The target, a DUF2507 domain-containing protein from Lactobacillaceae: MEVKFYQQLLADDTSTSILGYEVLRDILIPELTGENKTILYWAGKRLAREIFLDKSEDLASFFEKAGWGSLKAGKAKKNQQLFELSGKIIKLRQQNIKQADFLLEAGFLAETLQNQTGCVTEAIIKDNDSHNGKIIFLVQQDPSLPLDAAVRPDKPPLRFTSASEKGLGQK

The starting binder, a nanobody: QWQLVESGGGLVQAGGSLRLSCTASGFTSSLDYMGWYRQTAGNEREWVAFILLIGLADYADSVKGRFTISRDNAKNTVYLQMNSLKPEDTAVYYCAAFDLEENRWSWGQGTPVTVSS

The predicted pose of the binder on its target:
């Protein structure tokens, strides 16, 4: 995958329509996965190998830019980290899609953290709180499991500017 | 040739226990996902439980606190300990596994469980 193209997309202020996103995410993709929706977790992990984020702060920025929702780090314990996903698209999907899945996001989150830390990392959906428009992910690492020599993807990372996206203005 | 072989199903009275096992053979790598689904006549399969490579597990709400999933990675075997069984747990139970290297899902043939009142 050529990161230059995705880098250009970050600078583009054109929005993808919610309808276009939803048709793909909640109609087409479930049709392709059939009964085995858990395959989306692995699709998310593979996506994180193509879209490499080498800084933990870039997770939230990517989720916002990709239209996946607002991601926040939550409580942490040794080898465990909660993440909270919220926002308008999350609430809309929870309210209007029967058993909306979030496994793609879980897999992307797990693999991104694995790439950044070098520890085997997995994630599950701990809580689907439709009343508050939130999804809680539990991310767990196991430093005792062997990780293959490729601790980090060998492709360039996708970079978010240190200036805010608003700082990409013109005269 | 990849195969999943379930065992441990049968007839049990309500309140009783069963332990299902599923052994994967013909795989050349560790399975990243092992889990159980169940199906009653005229309904879609429903997810019951899964366990990931590192032992992180999750359960459907209807079985939390009663069922426990575990795995033996050296044997590519997953177990489902089913306690406090209810007639509503009557179903055919299917083992499922995913191999990330082969990018492939596999399913067992199913093992029937009947819980009588």
């Amino acid at each position: 995958m050529e990161v230059k193209f995705y880098q250009q997309l970050l600078a583009d202020d054109t929005s993808t329509s919610i309808l276009g996103y939803e048709v793909l995410r909640d109609i087409l993709i479930p049709e392709l996965t059939g009964e085995n929706k858990t395959i989306l977790y692995w699709a998310g992990k593979r996506l994180a190998r193509e879209i490499f984020l080498d800084k933990s702060e870039d997770l939230a920025s990517f989720f916002e830019k990709a239209g996946w929702g607002s991601l926040k780090a939550g409580k942490a314990k040794k080898n465990q980290q909660l993440f909270e996903l919220s926002g308008k698209i999350i609430k809309l999907r929870q309210q209007n899609i029967k058993q909306a899945d979030f496994l793609l996001e879980a897999g992307f989150l797990a693999e991104t953290l694995q790439n950044q830390t070098g520890c085997v990392t997995e994630a599950i959906i701990k809580d689907n709180d439709s009343h508050n428009g939130k999804i809680i992910f539990l991310v767990q690492q196991d430093p005792s499991l062997p990780l293959d020599a490729a601790v980090r993807p060998d492709k360039p990372p996708l970079r978010f500017t240190s200036a805010s996206e608003k700082g990409l203005g013109q005269k | 040739q990849w195969q999943l072989v379930e065992s441990g199903g049968g007839l049990v009275q309500a309140g009783g226990s069963l332990r299902l096992s599923c052994t994967a053979s013909g795989f050349t790598s560790s399975l990243d996902y092992m889990g159980w689904y169940r199906q009653t006549a005229g309904n879609e399969r429903e997810w019951v439980a899964f366990i990931l490579l590192i032992g992180l597990a999750d359960y459907a709400d209807s079985v939390k606190g009663r069922f426990t999933i575990s795995r033996d990675n050296a044997k590519n075997t997953v177990y489902l300990q089913m306690n406090s069984l209810k007639p509503e747990d009557t179903a055919v139970y299917y083992c499922a596994a995913f191999d990330l290297e082969e990018n492939r899902w596999s399913w067992g043939q199913g093992t029937p469980v009947t819980v009588s009142s």

The site on the target combines a helical face (Tyr41, Trp42, Lys45, Arg46, Arg49), the preceding loop (Asn36, Lys37, Thr38) and a strand surface (Glu122, Ala123, Ile124, Gln140, Asp142) bordered by Val120 and Leu145. Numbering runs sequentially along each chain, not by an antibody scheme. All structures and outcomes here are computed, not measured. Each round tests one swap against the baseline, the best design so far.

Round 1. Binder Ile54, in CDR2, rests on target Val120, Glu122, Gln140, Asp142 and Leu145. Which word fits the I54S variant's predicted binding: stronger or weaker?

Result: Much weaker, and the swap is dropped. No reliable pose emerges. Small, polar serine probably cannot cover the surface that isoleucine buries.

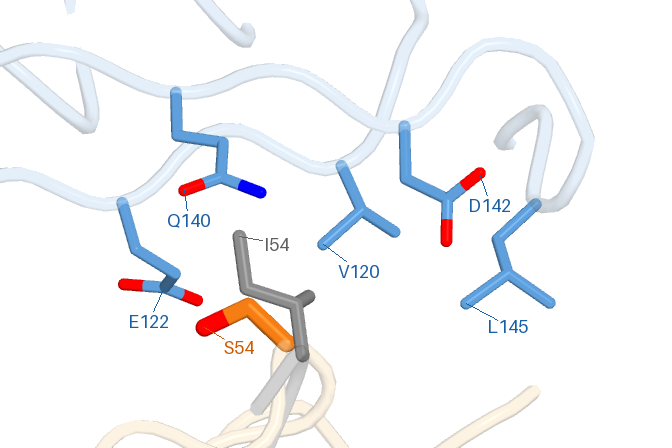
I54S, with the old side chain gray, the new one orange, and target Val120, Glu122, Gln140, Asp142 and Leu145 blue. Only one of the repeated predictions is pictured each time, with dashes for its possible hydrogen bonds; the text goes by what most predictions agree on, which may be fewer bonds.

Round 2. Binder Asp32, in CDR1, lies against target Trp42. Is modelled binding tighter or looser after D32S?

Result: Neither, really, so the baseline stays. Serine only grazes Trp42, while binder Trp47 gains contact with target Thr38. The negative charge seems dispensable.

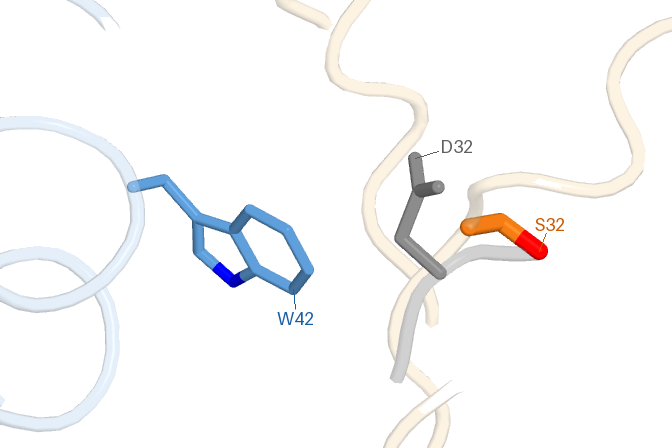
D32S beside target Trp42.

Round 3. Binder Leu56, in CDR2, sits on target Glu122, Ala123, Ile124 and Gln140. Does L56R leave predicted affinity intact?

Result: No, it drops sharply, and leucine stays. The binder cannot be placed with confidence. Despite nearby Glu122, burying a charge against nonpolar Ala123 and Ile124 is probably costly.

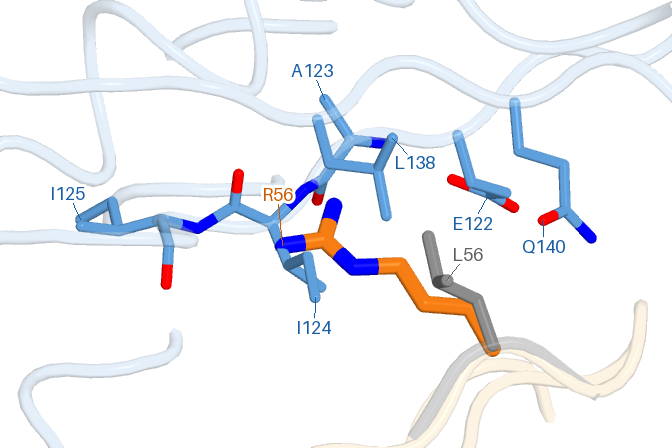
L56R laid onto the earlier design's pose, near target Glu122, Ala123, Ile124 and Gln140.

Round 4. Imagine a binder differing from the baseline only by D32A, which replaces the aspartate touching target Trp42. How would its predicted affinity compare?

Result: Lower, so aspartate remains. The pose is too uncertain for contacts to explain the loss. Since serine is tolerated, a polar group may matter here.

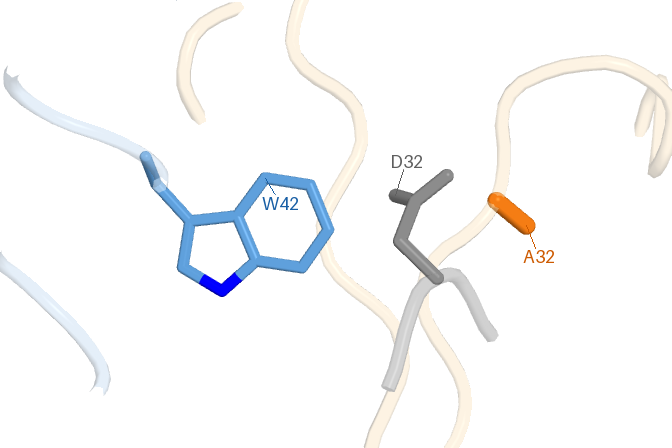
D32A beside target Trp42.

Round 5. Binder Leu52, in CDR2, touches target Trp42 and Glu122. What would you expect from L52F?

Result: Expect much stronger binding; this variant becomes the baseline. Phe52 keeps both partners and adds target Tyr41. Binder Tyr37 and Trp47 now meet target Asn36 and Thr38 respectively, while binder Ile54 leaves target Leu145. A broad, flat ring probably fits against the target's aromatic pair better than leucine does.

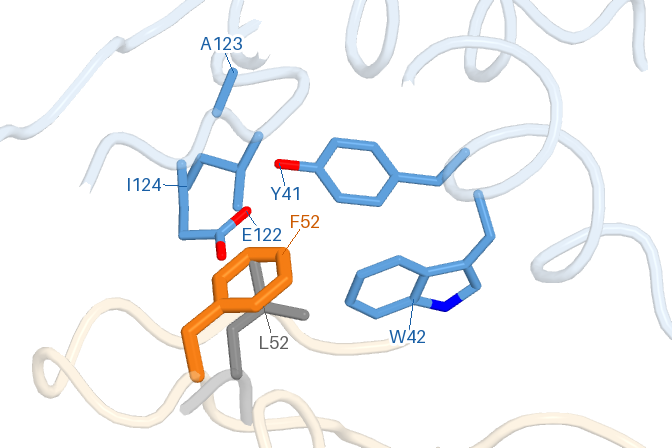
L52F among target Tyr41, Trp42, Glu122 and Ile124.

Round 6. L56H replaces the binder leucine covering target Glu122, Ala123, Ile124 and Gln140. Is predicted binding stronger or weaker?

Result: Far weaker, and the baseline holds. The model finds no dependable arrangement. Histidine's rigid, polar ring is likely a poor substitute for branched hydrocarbon on this strand.

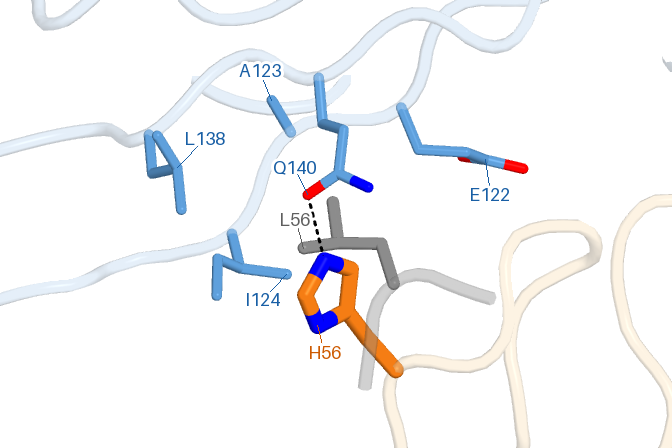
L56H near target Glu122, Ala123, Ile124 and Gln140.

Round 7. Binder Phe52 nestles against target Tyr41, Trp42 and Glu122. Is computed binding tighter or looser after F52R?

Result: Much looser, so phenylalanine stays. New contacts cannot be assigned reliably. Arginine could in principle pair with Glu122, but it would probably have to shed water beside the target's aromatic rings and its positive Lys45.

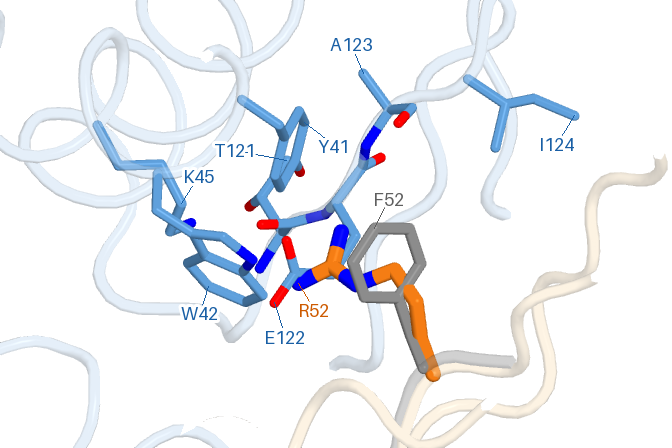
F52R laid onto the earlier design's pose, near target Tyr41, Trp42, Lys45 and Glu122.

Round 8. Binder Ile54 contacts target Val120, Glu122, Gln140 and Asp142, and its backbone hydrogen-bonds to Gln140. Does I54T leave predicted affinity intact?

Result: No, it drops, and the swap is discarded. Thr54 keeps the backbone bond and touches target Asp142 and Leu145, but no longer packs against Val120, Glu122 or Gln140. Threonine branches like isoleucine, yet seems too short and polar to replace it.

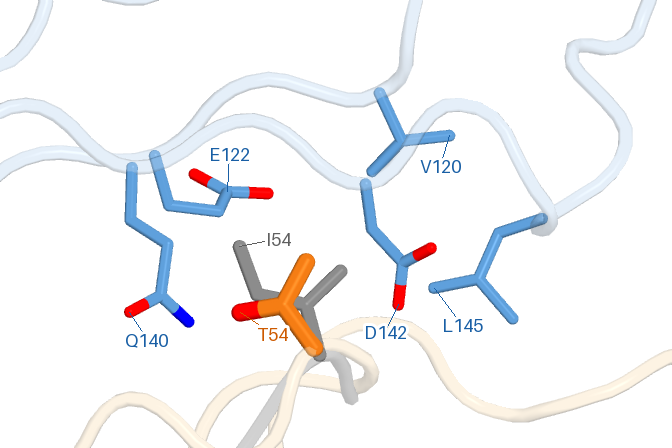
I54T with target Val120, Glu122, Gln140, Asp142 and Leu145.

Round 9. Imagine changing the baseline only by I54H, at the isoleucine lying on target Val120, Glu122, Gln140 and Asp142. How would modelled affinity compare?

Result: Lower, so isoleucine remains. His54 keeps those partners, adds target Gln141 and hydrogen-bonds to the backbone of Gln140, while binder Leu56 loses target Glu122. The added contacts do not explain the decline; the cost of burying a polar ring may outweigh them.

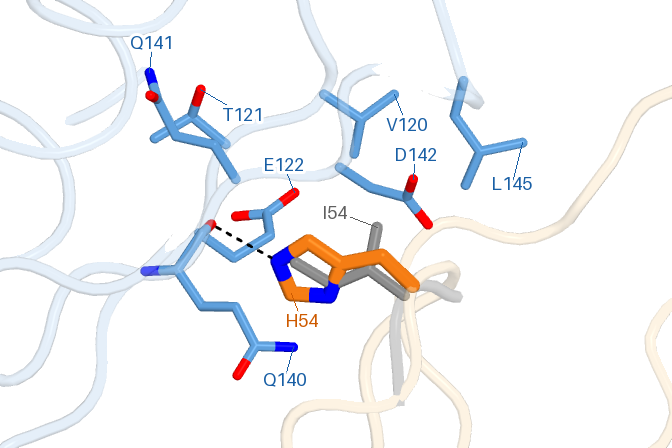
I54H with target Val120, Glu122, Gln140, Gln141 and Asp142.

Round 10. Binder Leu100, in CDR3, leans on target Arg49. What would you expect from L100F?

Result: Expect stronger binding, and the swap joins the baseline. Phe100 spans target Trp42, Lys45, Arg46 and Arg49, and its backbone hydrogen-bonds to Arg46. The ring probably benefits from lying against tryptophan and the long stems of these basic side chains. Elsewhere, binder Trp105 reaches target Thr38, binder Tyr37 loses its hydrogen bonds to target Asn36 and Thr38, and binder Asp32 comes close to the like-charged target Glu122.

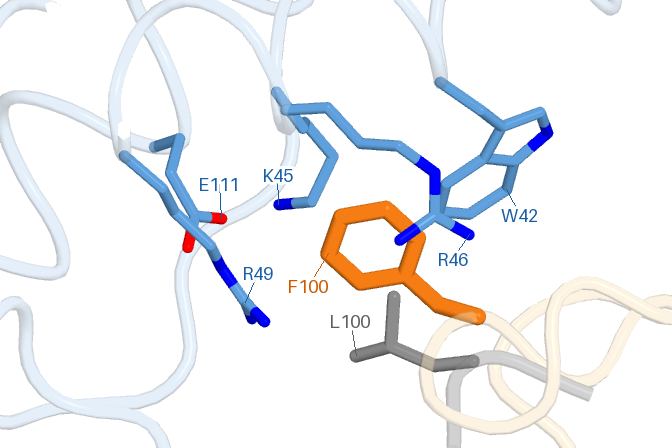
L100F beside target Trp42, Lys45, Arg46 and Arg49.

Round 11. L56Q alters the binder leucine resting on target Glu122, Ala123, Ile124 and Gln140. Which describes its predicted binding: stronger or weaker?

Result: Far weaker, leaving the baseline unchanged. There is no trustworthy pose to inspect. Glutamine is uncharged and near leucine in size, so polarity is the likely problem it shares with arginine and histidine.

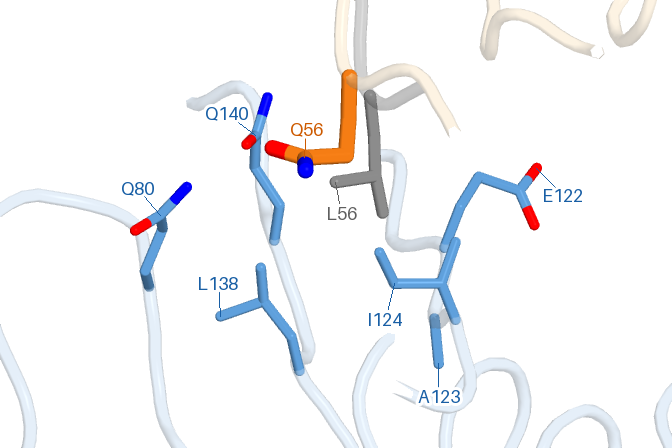
L56Q laid onto the earlier design's pose, near target Glu122, Ala123, Ile124 and Gln140.

Round 12. Binder Tyr33, in CDR1, touches target Trp42. Is predicted binding tighter or looser after Y33E?

Result: Tighter, and the swap is carried forward. Glu33 lies against target Thr38 and Trp42 and hydrogen-bonds to both; a carboxylate plausibly suits their hydroxyl and indole NH donors. Binder Tyr37 regains target Asn36 and bonds to the backbone of target Lys37, a residue binder Trp47 now touches. Binder Asp32 no longer crowds target Glu122, though binder Ile54 loses its backbone bond and binder Trp105 leaves target Thr38.

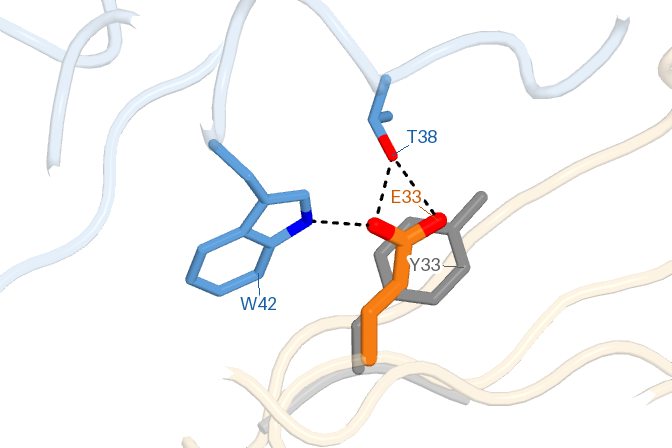
Y33E beside target Thr38 and Trp42.

Round 13. Binder Ile54 still covers target Val120, Glu122, Gln140 and Asp142. Does I54L leave computed affinity intact?

Result: Yes, it is about equal, and the baseline stays. Leu54 keeps these contacts, adds target Gln141 and makes backbone hydrogen bonds to Glu122 and Gln140. Binder Phe52 and Leu56 also gain contacts, without clear benefit. Matching nonpolar bulk appears to be what counts.

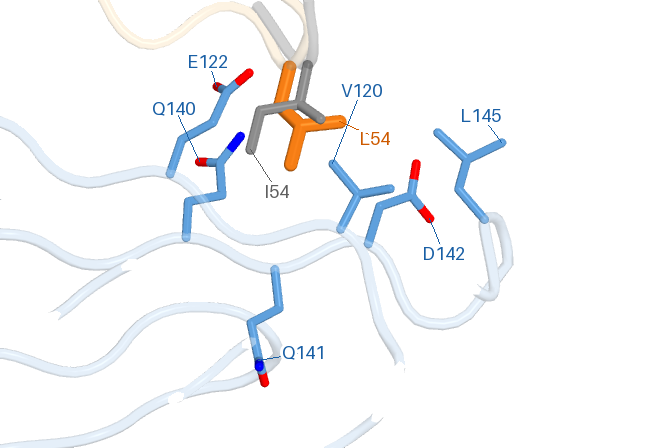
I54L with target Val120, Glu122, Gln140, Gln141 and Asp142.

Round 14. Imagine the baseline with only L56I, at the leucine facing target Glu122, Ala123, Ile124 and Gln140. How would predicted affinity compare?

Result: Roughly unchanged, so leucine is retained. Ile56 meets the same residues, while binder Phe52 adds target Ile124 and binder Ile54 adds target Gln141. The patch seems to accept either branched hydrocarbon.

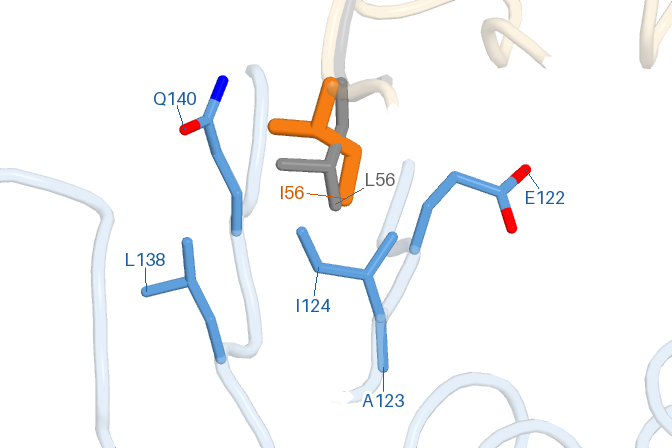
L56I near target Glu122, Ala123, Ile124 and Gln140.

Round 15. Binder Asp32 sits against target Trp42. What would you expect from D32N?

Result: Expect roughly unchanged binding; the swap is not kept. Asn32 preserves the Trp42 contact, again suggesting that polarity matters more here than charge.

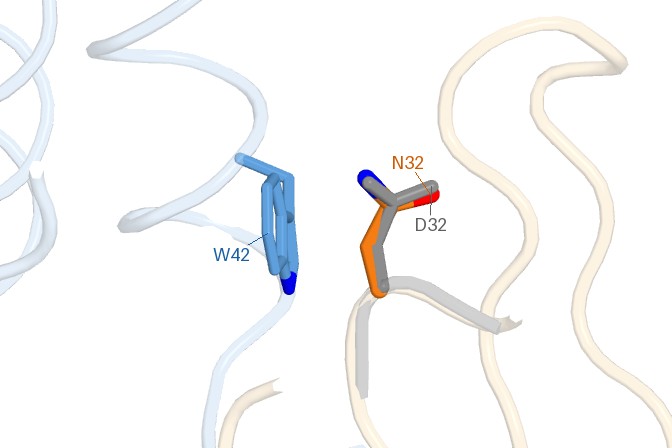
D32N beside target Trp42.

The best design carries L52F, L100F and Y33E, and is predicted to bind far better than the start: QWQLVESGGGLVQAGGSLRLSCTASGFTSSLDEMGWYRQTAGNEREWVAFIFLIGLADYADSVKGRFTISRDNAKNTVYLQMNSLKPEDTAVYYCAAFDFEENRWSWGQGTPVTVSS

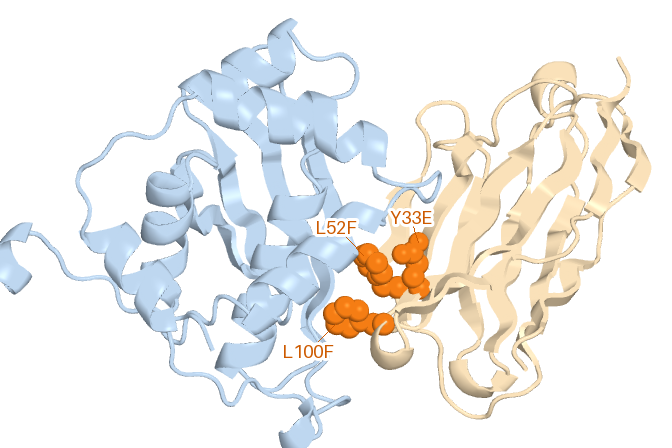
The final complex, with the target pale blue, the binder pale orange, and the side chains changed by Y33E, L52F and L100F as orange spheres.

The predictions favor a binder that surrounds target Trp42: phenylalanine at binder position 52 reaching target Tyr41, another at 100 along the target's basic helix, and glutamate at 33 accepting hydrogen bonds from target Thr38 and Trp42. Against the target's strands, they favor leucine or isoleucine at binder positions 54 and 56. Binder position 32 tolerates small polar side chains, charged or neutral. The predictions argue against alanine at 32, arginine at 52, and polar replacements at 54 or 56, even where neighboring target residues seem to offer a hydrogen bond or an opposite charge.